# A nanobody on a GFA family protein: substitutions at the interface

The surface this nanobody covers is a patch of strands and adjoining loops on a GFA family protein from Halieaceae, where hydrophobic side chains lie among polar and charged ones. Nothing here has been measured: all structures and effects on binding are computed predictions.

Target sequence: MDGIGGFATGHCACGDISYRMLSPPMIVHCCHCSWCQRETGSAFAVNALIERDRLEIDSSPVETTRRPSASGQGQTVHSCPRCRTVLWSHYNYAGIGAKIAFVRAGTLDDPGLAPPDVHIFTSTKQSWLPLPGNSLAYPE

Starting nanobody: EVQLVESGGGVVQPGGSLRLSCVASRILSSMIAMAWYRQTPGNQRDWLATITIRDVTYYADSVKGRFTVSRDNAKNTVYLQMNSLRPEDTALYYCRDDFLDYWGQGTLVTVSS

Structure prediction before any mutation:
Amino acid sequence: MDGIGGFATGHCACGDISYRMLSPPMIVHCCHCSWCQRETGSAFAVNALIERDRLEIDSSPVETTRRPSASGQGQTVHSCPRCRTVLWSHYNYAGIGAKIAFVRAGTLDDPGLAPPDVHIFTSTKQSWLPLPGNSLAYPE
Amino acid sequence: EVQLVESGGGVVQPGGSLRLSCVASRILSSMIAMAWYRQTPGNQRDWLATITIRDVTYYADSVKGRFTVSRDNAKNTVYLQMNSLRPEDTALYYCRDDFLDYWGQGTLVTVSS
């Protein structure tokens, strides 16, 4: 899709669920919180934040589960029912939080399109992982 | 943590105007969405307006056309311009990081003759 096809596409590990980001993300977070580490089995999660109305998802079913959030208000997580790849999530509370999708950047067809703009929850960042010297970073 | 400090509240007559300010302790260009809420005694906080990092604005129906939210990244400040004020706009006004759920302490607006 020329020009109107948006910024990027992505899919789950098995390919059953795919999506398209219609614009660049608002911001890309690298989250070092302990919940993200446990949930991913990795040192961090990288999320490209975008308005839900700029995220097109094909009509294939996506499994939704609720998870605790740092705020305690919970998130709805969307994953592939077959391969369990987490694709995106959003907060459950009223206001803008429910309107912003956290797209798991590793599910992009080209993850290099979403380098982190900011590192958050660095108070629990693994000490063996150095950040670039000019990184914007917050302990929480 | 994010610290938010509101200012600009005061006493104004019906039909008057006020501009509220909210100064953030984080770089505003890294904050996803900033919002204004208000609260009257005995009631929940009511959402009024939101401005996103892309400068997209949203308004509650009760304030559309009267209130304008804006931001100035160089001053690290979010504003709420309130026009055509009515007695029912009397409340404690809060600035909120609507994404991380941090609140300021509030600034009081009283609309009375």
């Amino acid at each position: 899709m020329d020009g109107i096809g948006g910024f990027a596409t992505g899919h789950c590990a098995c390919g059953d669920i795919s999506y398209r980001m219609l614009s660049p993300p608002m911001i890309v977070h690298c989250c070092h919180c302990s919940w993200c580490q446990r949930e991913t089995g990795s040192a961090f999660a990288v999320n490209a934040l975008i308005e839900r109305d700029r995220l097109e998802i094909d009509s294939s079913p996506v499994e939704t589960t609720r998870r605790p959030s740092a705020s305690g208000q919970g998130q709805t997580v969307h994953s592939c029912p077959r391969c369990r790849t987490v694709l995106w999530s959003h907060y459950n509370y009223a206001g803008i939080g429910a309107k912003i999708a956290f797209v798991r950047a590793g599910t992009l067809d080209d993850p290099g399109l979403a380098p982190p703009d900011v590192h958050i929850f660095t108070s629990t960042k693994q000490s063996w992982l150095p950040l670039p010297g000019n990184s914007l970073a917050y302990p929480e | 943590e994010v610290q938010l400090v509101e200012s600009g509240g005061g006493v104004v007559q019906p039909g008057g105007s006020l501009r509220l300010s909210c100064v953030a302790s984080r770089i505003l260009s890294s904050m996803i969405a900033m919002a204004w809420y208000r609260q009257t005694p005995g009631n929940q906080r009511d959402w009024l307006a939101t401005i996103t990092i892309r400068d997209v604005t949203y308004y509650a129906d009760s304030v559309k056309g009267r209130f304008t939210v804006s931001r100035d990244n160089a001053k690290n400040t979010v504003y709420l311009q309130m026009n055509s004020l009515r007695p029912e706009d009397t409340a404690l006004y809060y600035c909120r990081d609507d994404f991380l759920d941090y609140w300021g302490q509030g600034t009081l607006v009283t609309v009375s003759s």

Residues are numbered sequentially along each chain, not by an antibody scheme. Substitutions are always in the binder, and each candidate is compared with the template, the best design up to that point.

## 1. p.Arg54His

The prediction for p.Arg54His, in CDR2, is an affinity gain. The binder's arginine forms a salt bridge with target Glu51 but lies close to the target's own Arg54. Histidine hydrogen-bonds to both and still packs on target Met26, probably relieving charge repulsion. The pose shifts, bringing binder Thr52 and Val56 against Glu51 and costing CDR1 contacts with target Tyr138. This candidate becomes the template.

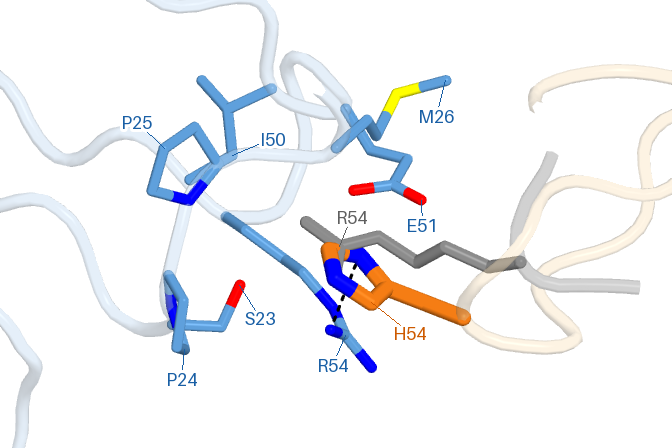
Position 54 in p.Arg54His, old side chain gray and new orange, with target Met26, Glu51 and Arg54 in blue. The close-ups each come from a single predicted structure, whose polar contacts are dashed; the text goes by what most predictions agree on, which may be fewer bonds.

## 2. p.Tyr58Arg

With p.Tyr58Arg, the binder is expected to bind far less avidly. The CDR2 tyrosine lies against target Glu51, Ile96 and Lys99, while the arginine variant has no reliable pose. Losing the ring and putting a positive charge near Lys99 are plausible causes. The template stays.

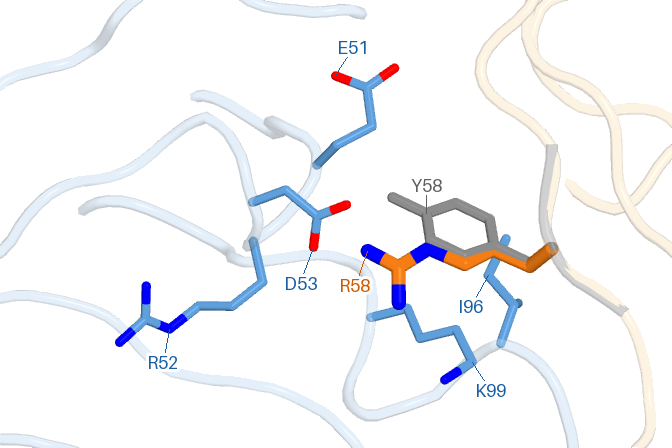
The p.Tyr58Arg variant laid onto the template's pose, near target Glu51, Ile96 and Lys99.

## 3. p.Thr52Pro and p.Tyr58Arg

Together, p.Thr52Pro and p.Tyr58Arg are predicted to weaken binding greatly. Thr52 in CDR2 touches target Met26 and hydrogen-bonds to Glu51, a bond proline cannot donate. No dependable pose emerges, but the arginine does that alone, so the proline's share is unknown. Neither is kept.

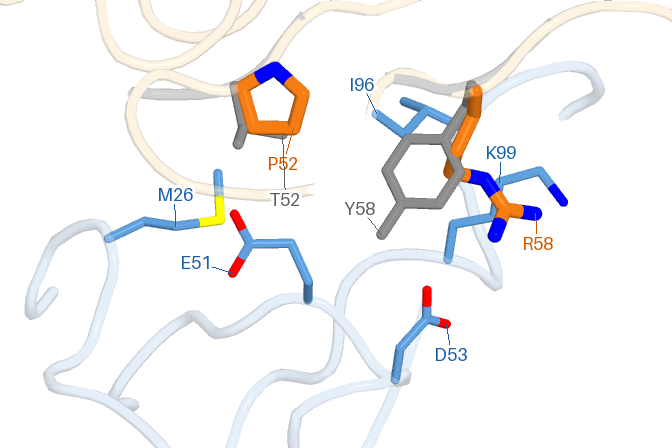
The p.Thr52Pro and p.Tyr58Arg variant laid onto the template's pose, near target Met26, Glu51 and Ile96.

## 4. p.Tyr58Glu and p.Leu100Ile

The model flags p.Tyr58Glu with p.Leu100Ile as a large affinity loss. The template rests Tyr58 on target Ile96 and Lys99, and CDR3 Leu100 on target Tyr138; this candidate cannot be placed with confidence. Neither charge has worked at 58, suggesting that the ring matters, although the isoleucine may contribute. Both are dropped.

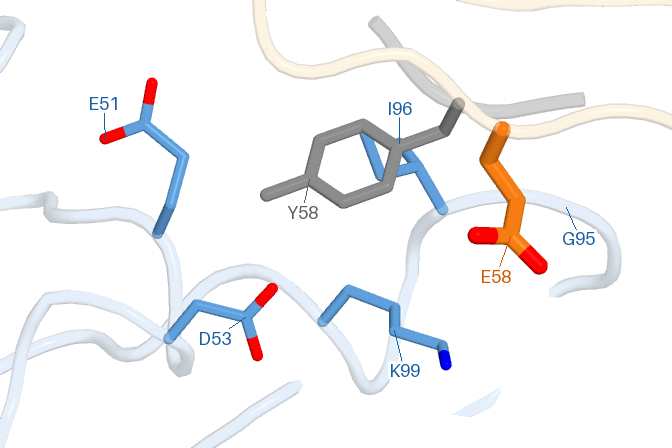
The p.Tyr58Glu substitution near target Glu51, Ile96 and Lys99.

## 5. p.Ile32Pro and p.Ala33Leu

With p.Ile32Pro and p.Ala33Leu in CDR1, the binder is predicted to bind more avidly. Proline retains isoleucine's contacts with target Met26 and Ile27. Alanine only grazes Met26, whereas leucine reaches target Met26, Tyr93, Ile96 and Ile100. Leucine may fill a hydrophobic hollow and proline may stiffen the loop, but their effects are not separated. Both enter the template.

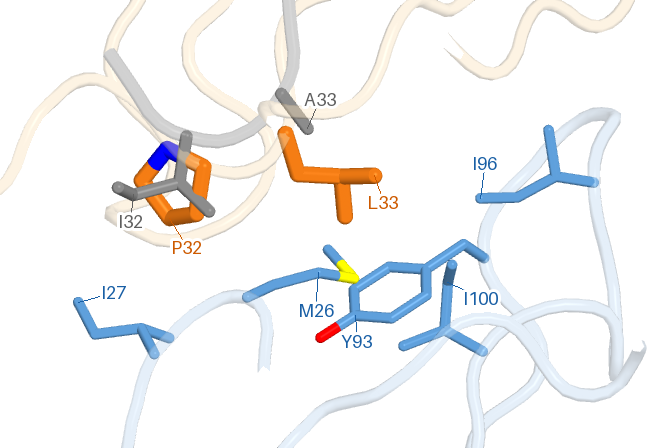
The p.Ile32Pro and p.Ala33Leu substitutions beside target Met26, Ile27, Tyr93, Ile96 and Ile100.

## 6. p.Leu33Tyr

For p.Leu33Tyr, predicted binding is weaker than the template's. Tyrosine keeps target Met26, Ile96 and Ile100 but loses Tyr93, and a new hydrogen bond from binder Arg26 to target Tyr138 does not compensate. The rigid, polar-tipped ring seems a poorer fit, and leucine stays.

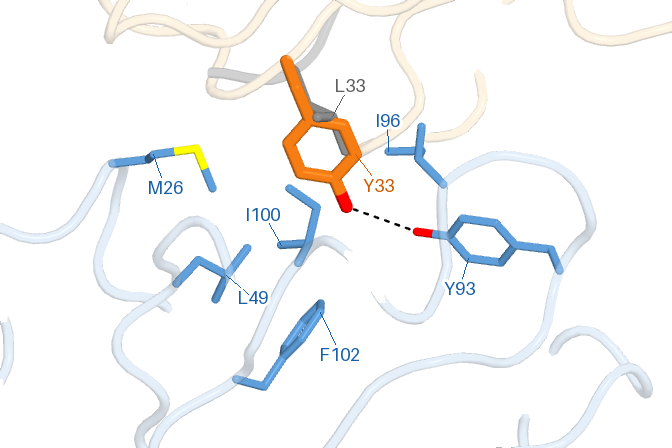
The p.Leu33Tyr substitution among target Met26, Tyr93, Ile96 and Ile100.

## 7. p.His54Lys and p.Asp98Glu

A large affinity loss is predicted for p.His54Lys with p.Asp98Glu. Lysine touches only target Met26, giving up histidine's hydrogen bonds to Glu51, Arg54 and the Pro24 backbone. In CDR3, glutamate lies against target Tyr93 and Ile96, where aspartate only brushes Tyr93. The pose shifts, and binder Pro32 and Leu33 leave Met26. The lost hydrogen bonds may matter, but neither substitution is isolated, and neither is kept.

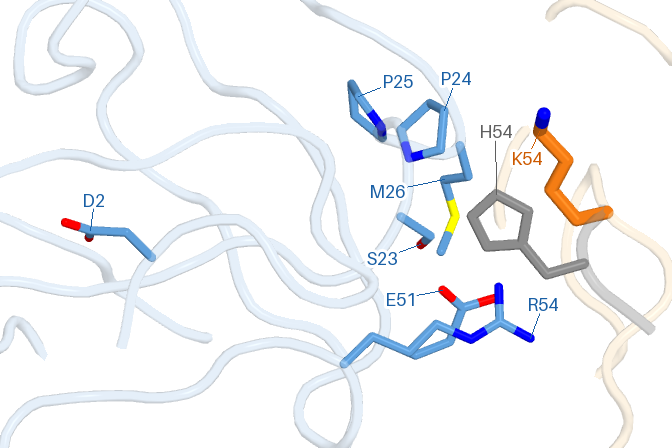
The p.His54Lys substitution near target Pro24, Met26, Glu51 and Arg54.

## 8. p.His54Trp and p.Phe99Val

With p.His54Trp and p.Phe99Val, the modelled binder holds the target far less tightly. Tryptophan lies along target Pro24, Pro25, Met26 and Arg54 without histidine's hydrogen bonds. In CDR3, valine keeps target His29 and finds Phe102 and Tyr91, but abandons phenylalanine's contacts with Ile27, Leu49 and Val118. The pose moves, again drawing CDR1 off Met26. Either substitution could be responsible, and the template stands.

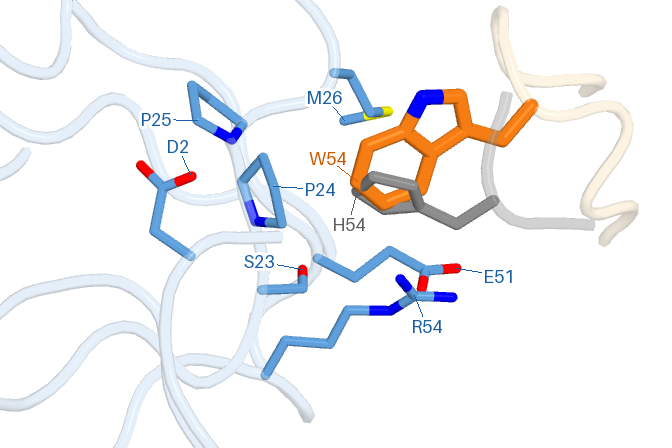
The p.His54Trp substitution near target Pro24, Pro25, Met26 and Arg54.

## 9. p.Val56Ala and p.Tyr58Arg

The computed verdict on p.Val56Ala with p.Tyr58Arg is much weaker binding. Alanine loses valine's contact with target Glu51. In a shifted pose, arginine leaves the tyrosine's site on target Ile96 and Lys99 for a salt bridge with Glu51, close to the like-charged target Arg54. Binder Leu33 loses target Met26 and Ile100, so the salt bridge appears to come at the cost of hydrophobic packing. Both are discarded.

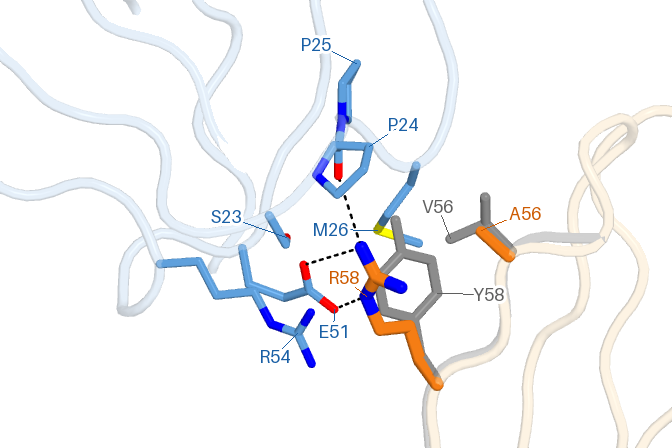
The p.Val56Ala and p.Tyr58Arg variant with the template laid onto its pose, near target Met26, Glu51 and Arg54.

## 10. p.Phe99Val

On its own, p.Phe99Val is flagged as a large predicted affinity loss. Valine still reaches target His29 and Leu49, but no longer Ile27 or Val118, and seems too small to span this patch. That alone could account for candidate 8's result. Phenylalanine stays.

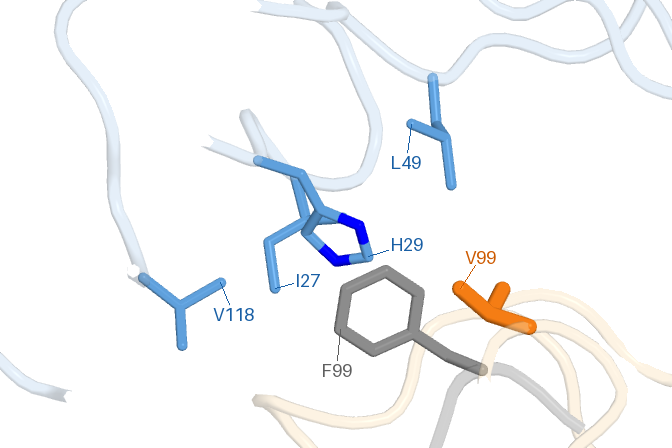
The p.Phe99Val substitution beside target Ile27, His29, Leu49 and Val118.

## 11. p.Leu28Ile and p.Phe99Glu

With p.Leu28Ile and p.Phe99Glu, the binder is expected to bind less avidly. CDR1 position 28 loses a marginal contact with target Leu136. Glutamate hydrogen-bonds to target His29 but forfeits Ile27, Leu49 and Val118. That bond might explain why the loss is milder than with valine, though position 28 changes too. The template is unchanged.

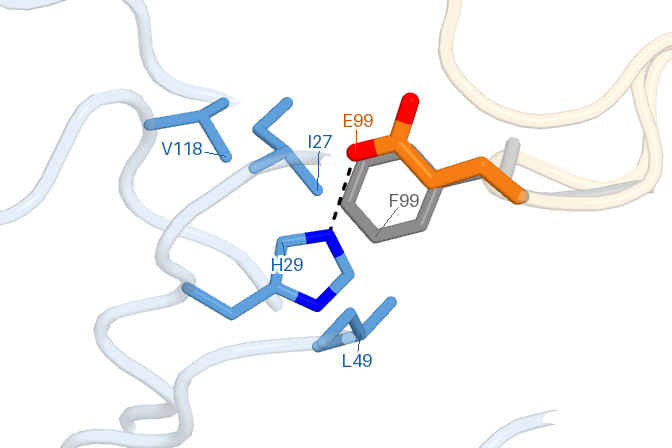
The p.Phe99Glu substitution beside target Ile27, His29, Leu49 and Val118.

## 12. p.Ser30Arg

For p.Ser30Arg, predicted binding is stronger than the template's. The CDR1 serine has no stable partner, whereas the longer, positively charged arginine forms a salt bridge with target Asp117. The gain likely comes from adding this pair without disturbing other contacts. This candidate becomes the template.

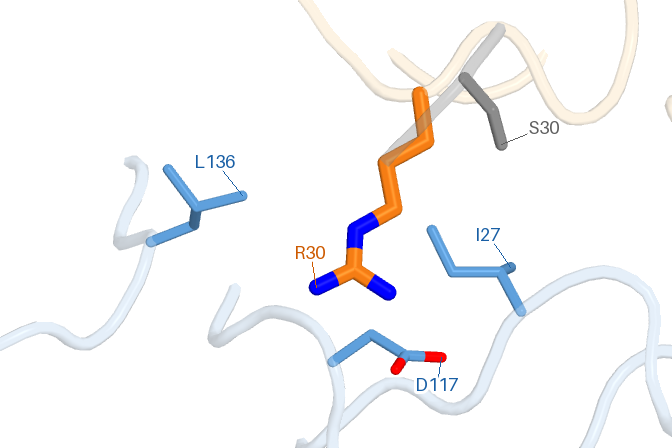
The p.Ser30Arg substitution near target Ile27, Asp117 and Leu136.

## 13. p.Pro32Leu

The model assigns p.Pro32Leu a large affinity loss. Leucine keeps target Ile27 but loses Met26. Binder Arg30's salt bridge also disappears, as do contacts of framework Tyr37 and Trp47 with target Ala94. Such scattered losses suggest that proline helps seat the loop, and it is retained.

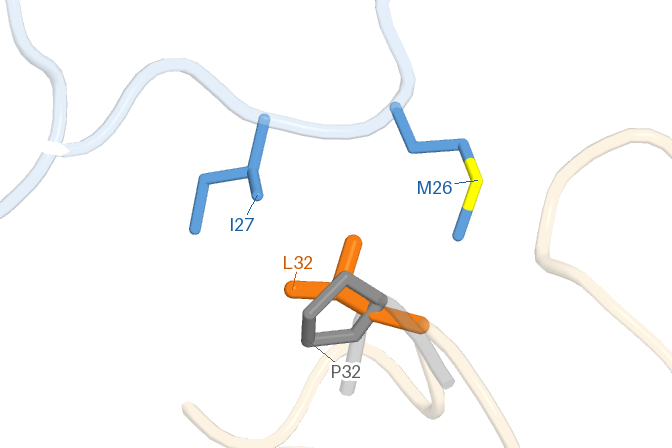
The p.Pro32Leu substitution beside target Met26 and Ile27.

## 14. p.Leu33Pro

With p.Leu33Pro, the binder is predicted to bind far less avidly. Proline touches target Met26 and Ile100 but misses Tyr93. Despite some new contacts elsewhere, binder Pro32 loses Met26 and the framework loses target Ala94. Shorter reach and a constrained backbone may both contribute. Leucine remains.

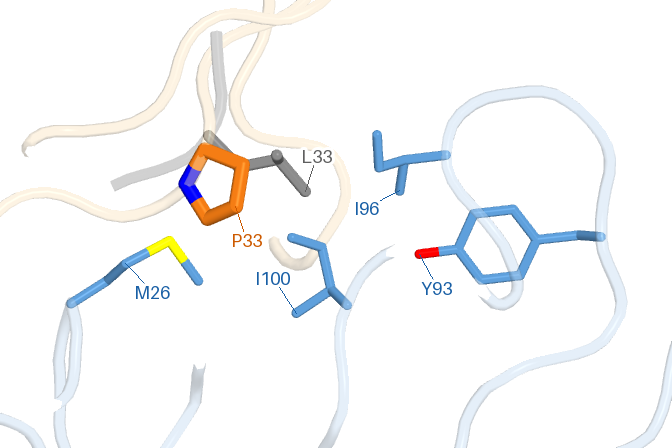
The p.Leu33Pro substitution among target Met26, Tyr93, Ile96 and Ile100.

## 15. p.Ile27Val

The computed call on p.Ile27Val, in CDR1, is weakened binding. The binder's isoleucine makes a backbone hydrogen bond with target Tyr138; valine has no lasting contact, and binder Leu33 and Asp98 lose target Tyr93. The contacts do not explain how one methylene group does this. The template stays.

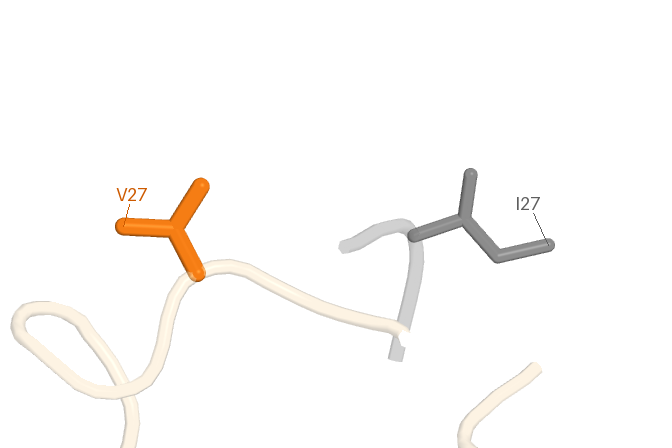
The p.Ile27Val variant with the template laid onto its pose, and no target residue close enough to draw.

## 16. p.Pro32Met

A large affinity loss is predicted for p.Pro32Met. Methionine, like leucine, holds target Ile27 but not Met26. Binder Arg30 loses its salt bridge, and Leu33 loses target Tyr93. Since isoleucine reaches both Met26 and Ile27 in an earlier template, shape near the backbone may count for more than hydrophobicity. Proline is kept.

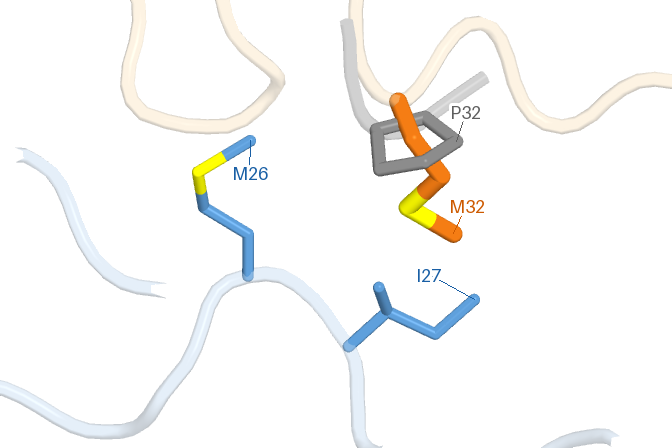
The p.Pro32Met substitution beside target Met26 and Ile27.

## What this surface asks of a binder

The best design is candidate 12, which carries p.Ser30Arg, p.Ile32Pro, p.Ala33Leu and p.Arg54His. Its modelled interface is confident, and it is predicted to bind far better than the starting nanobody.

Final nanobody: EVQLVESGGGVVQPGGSLRLSCVASRILSRMPLMAWYRQTPGNQRDWLATITIHDVTYYADSVKGRFTVSRDNAKNTVYLQMNSLRPEDTALYYCRDDFLDYWGQGTLVTVSS

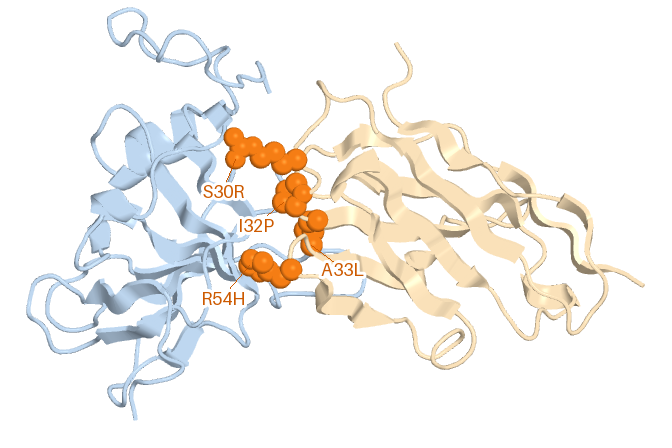
The final complex, target pale blue and binder pale orange, with side chains that differ from the start as orange spheres.

The predictions favor a closely fitted hydrophobic center: binder Pro32 on target Met26 and Ile27, the aliphatic Leu33 on Met26, Tyr93 and Ile100, and the broad ring of Phe99 across Ile27, His29, Leu49 and Val118. Beside it, they favor the aromatic binder Tyr58 on target Ile96 and Lys99, and isoleucine over valine at binder position 27.

Around this center, they favor polar groups matched to their neighbors: binder Arg30 facing target Asp117, and binder His54 hydrogen-bonding to both target Glu51 and Arg54. They disfavor positive charge at binder position 54, charge in place of the ring at 58, small or charged residues at 99, leucine or methionine at 32, and tyrosine or proline at 33.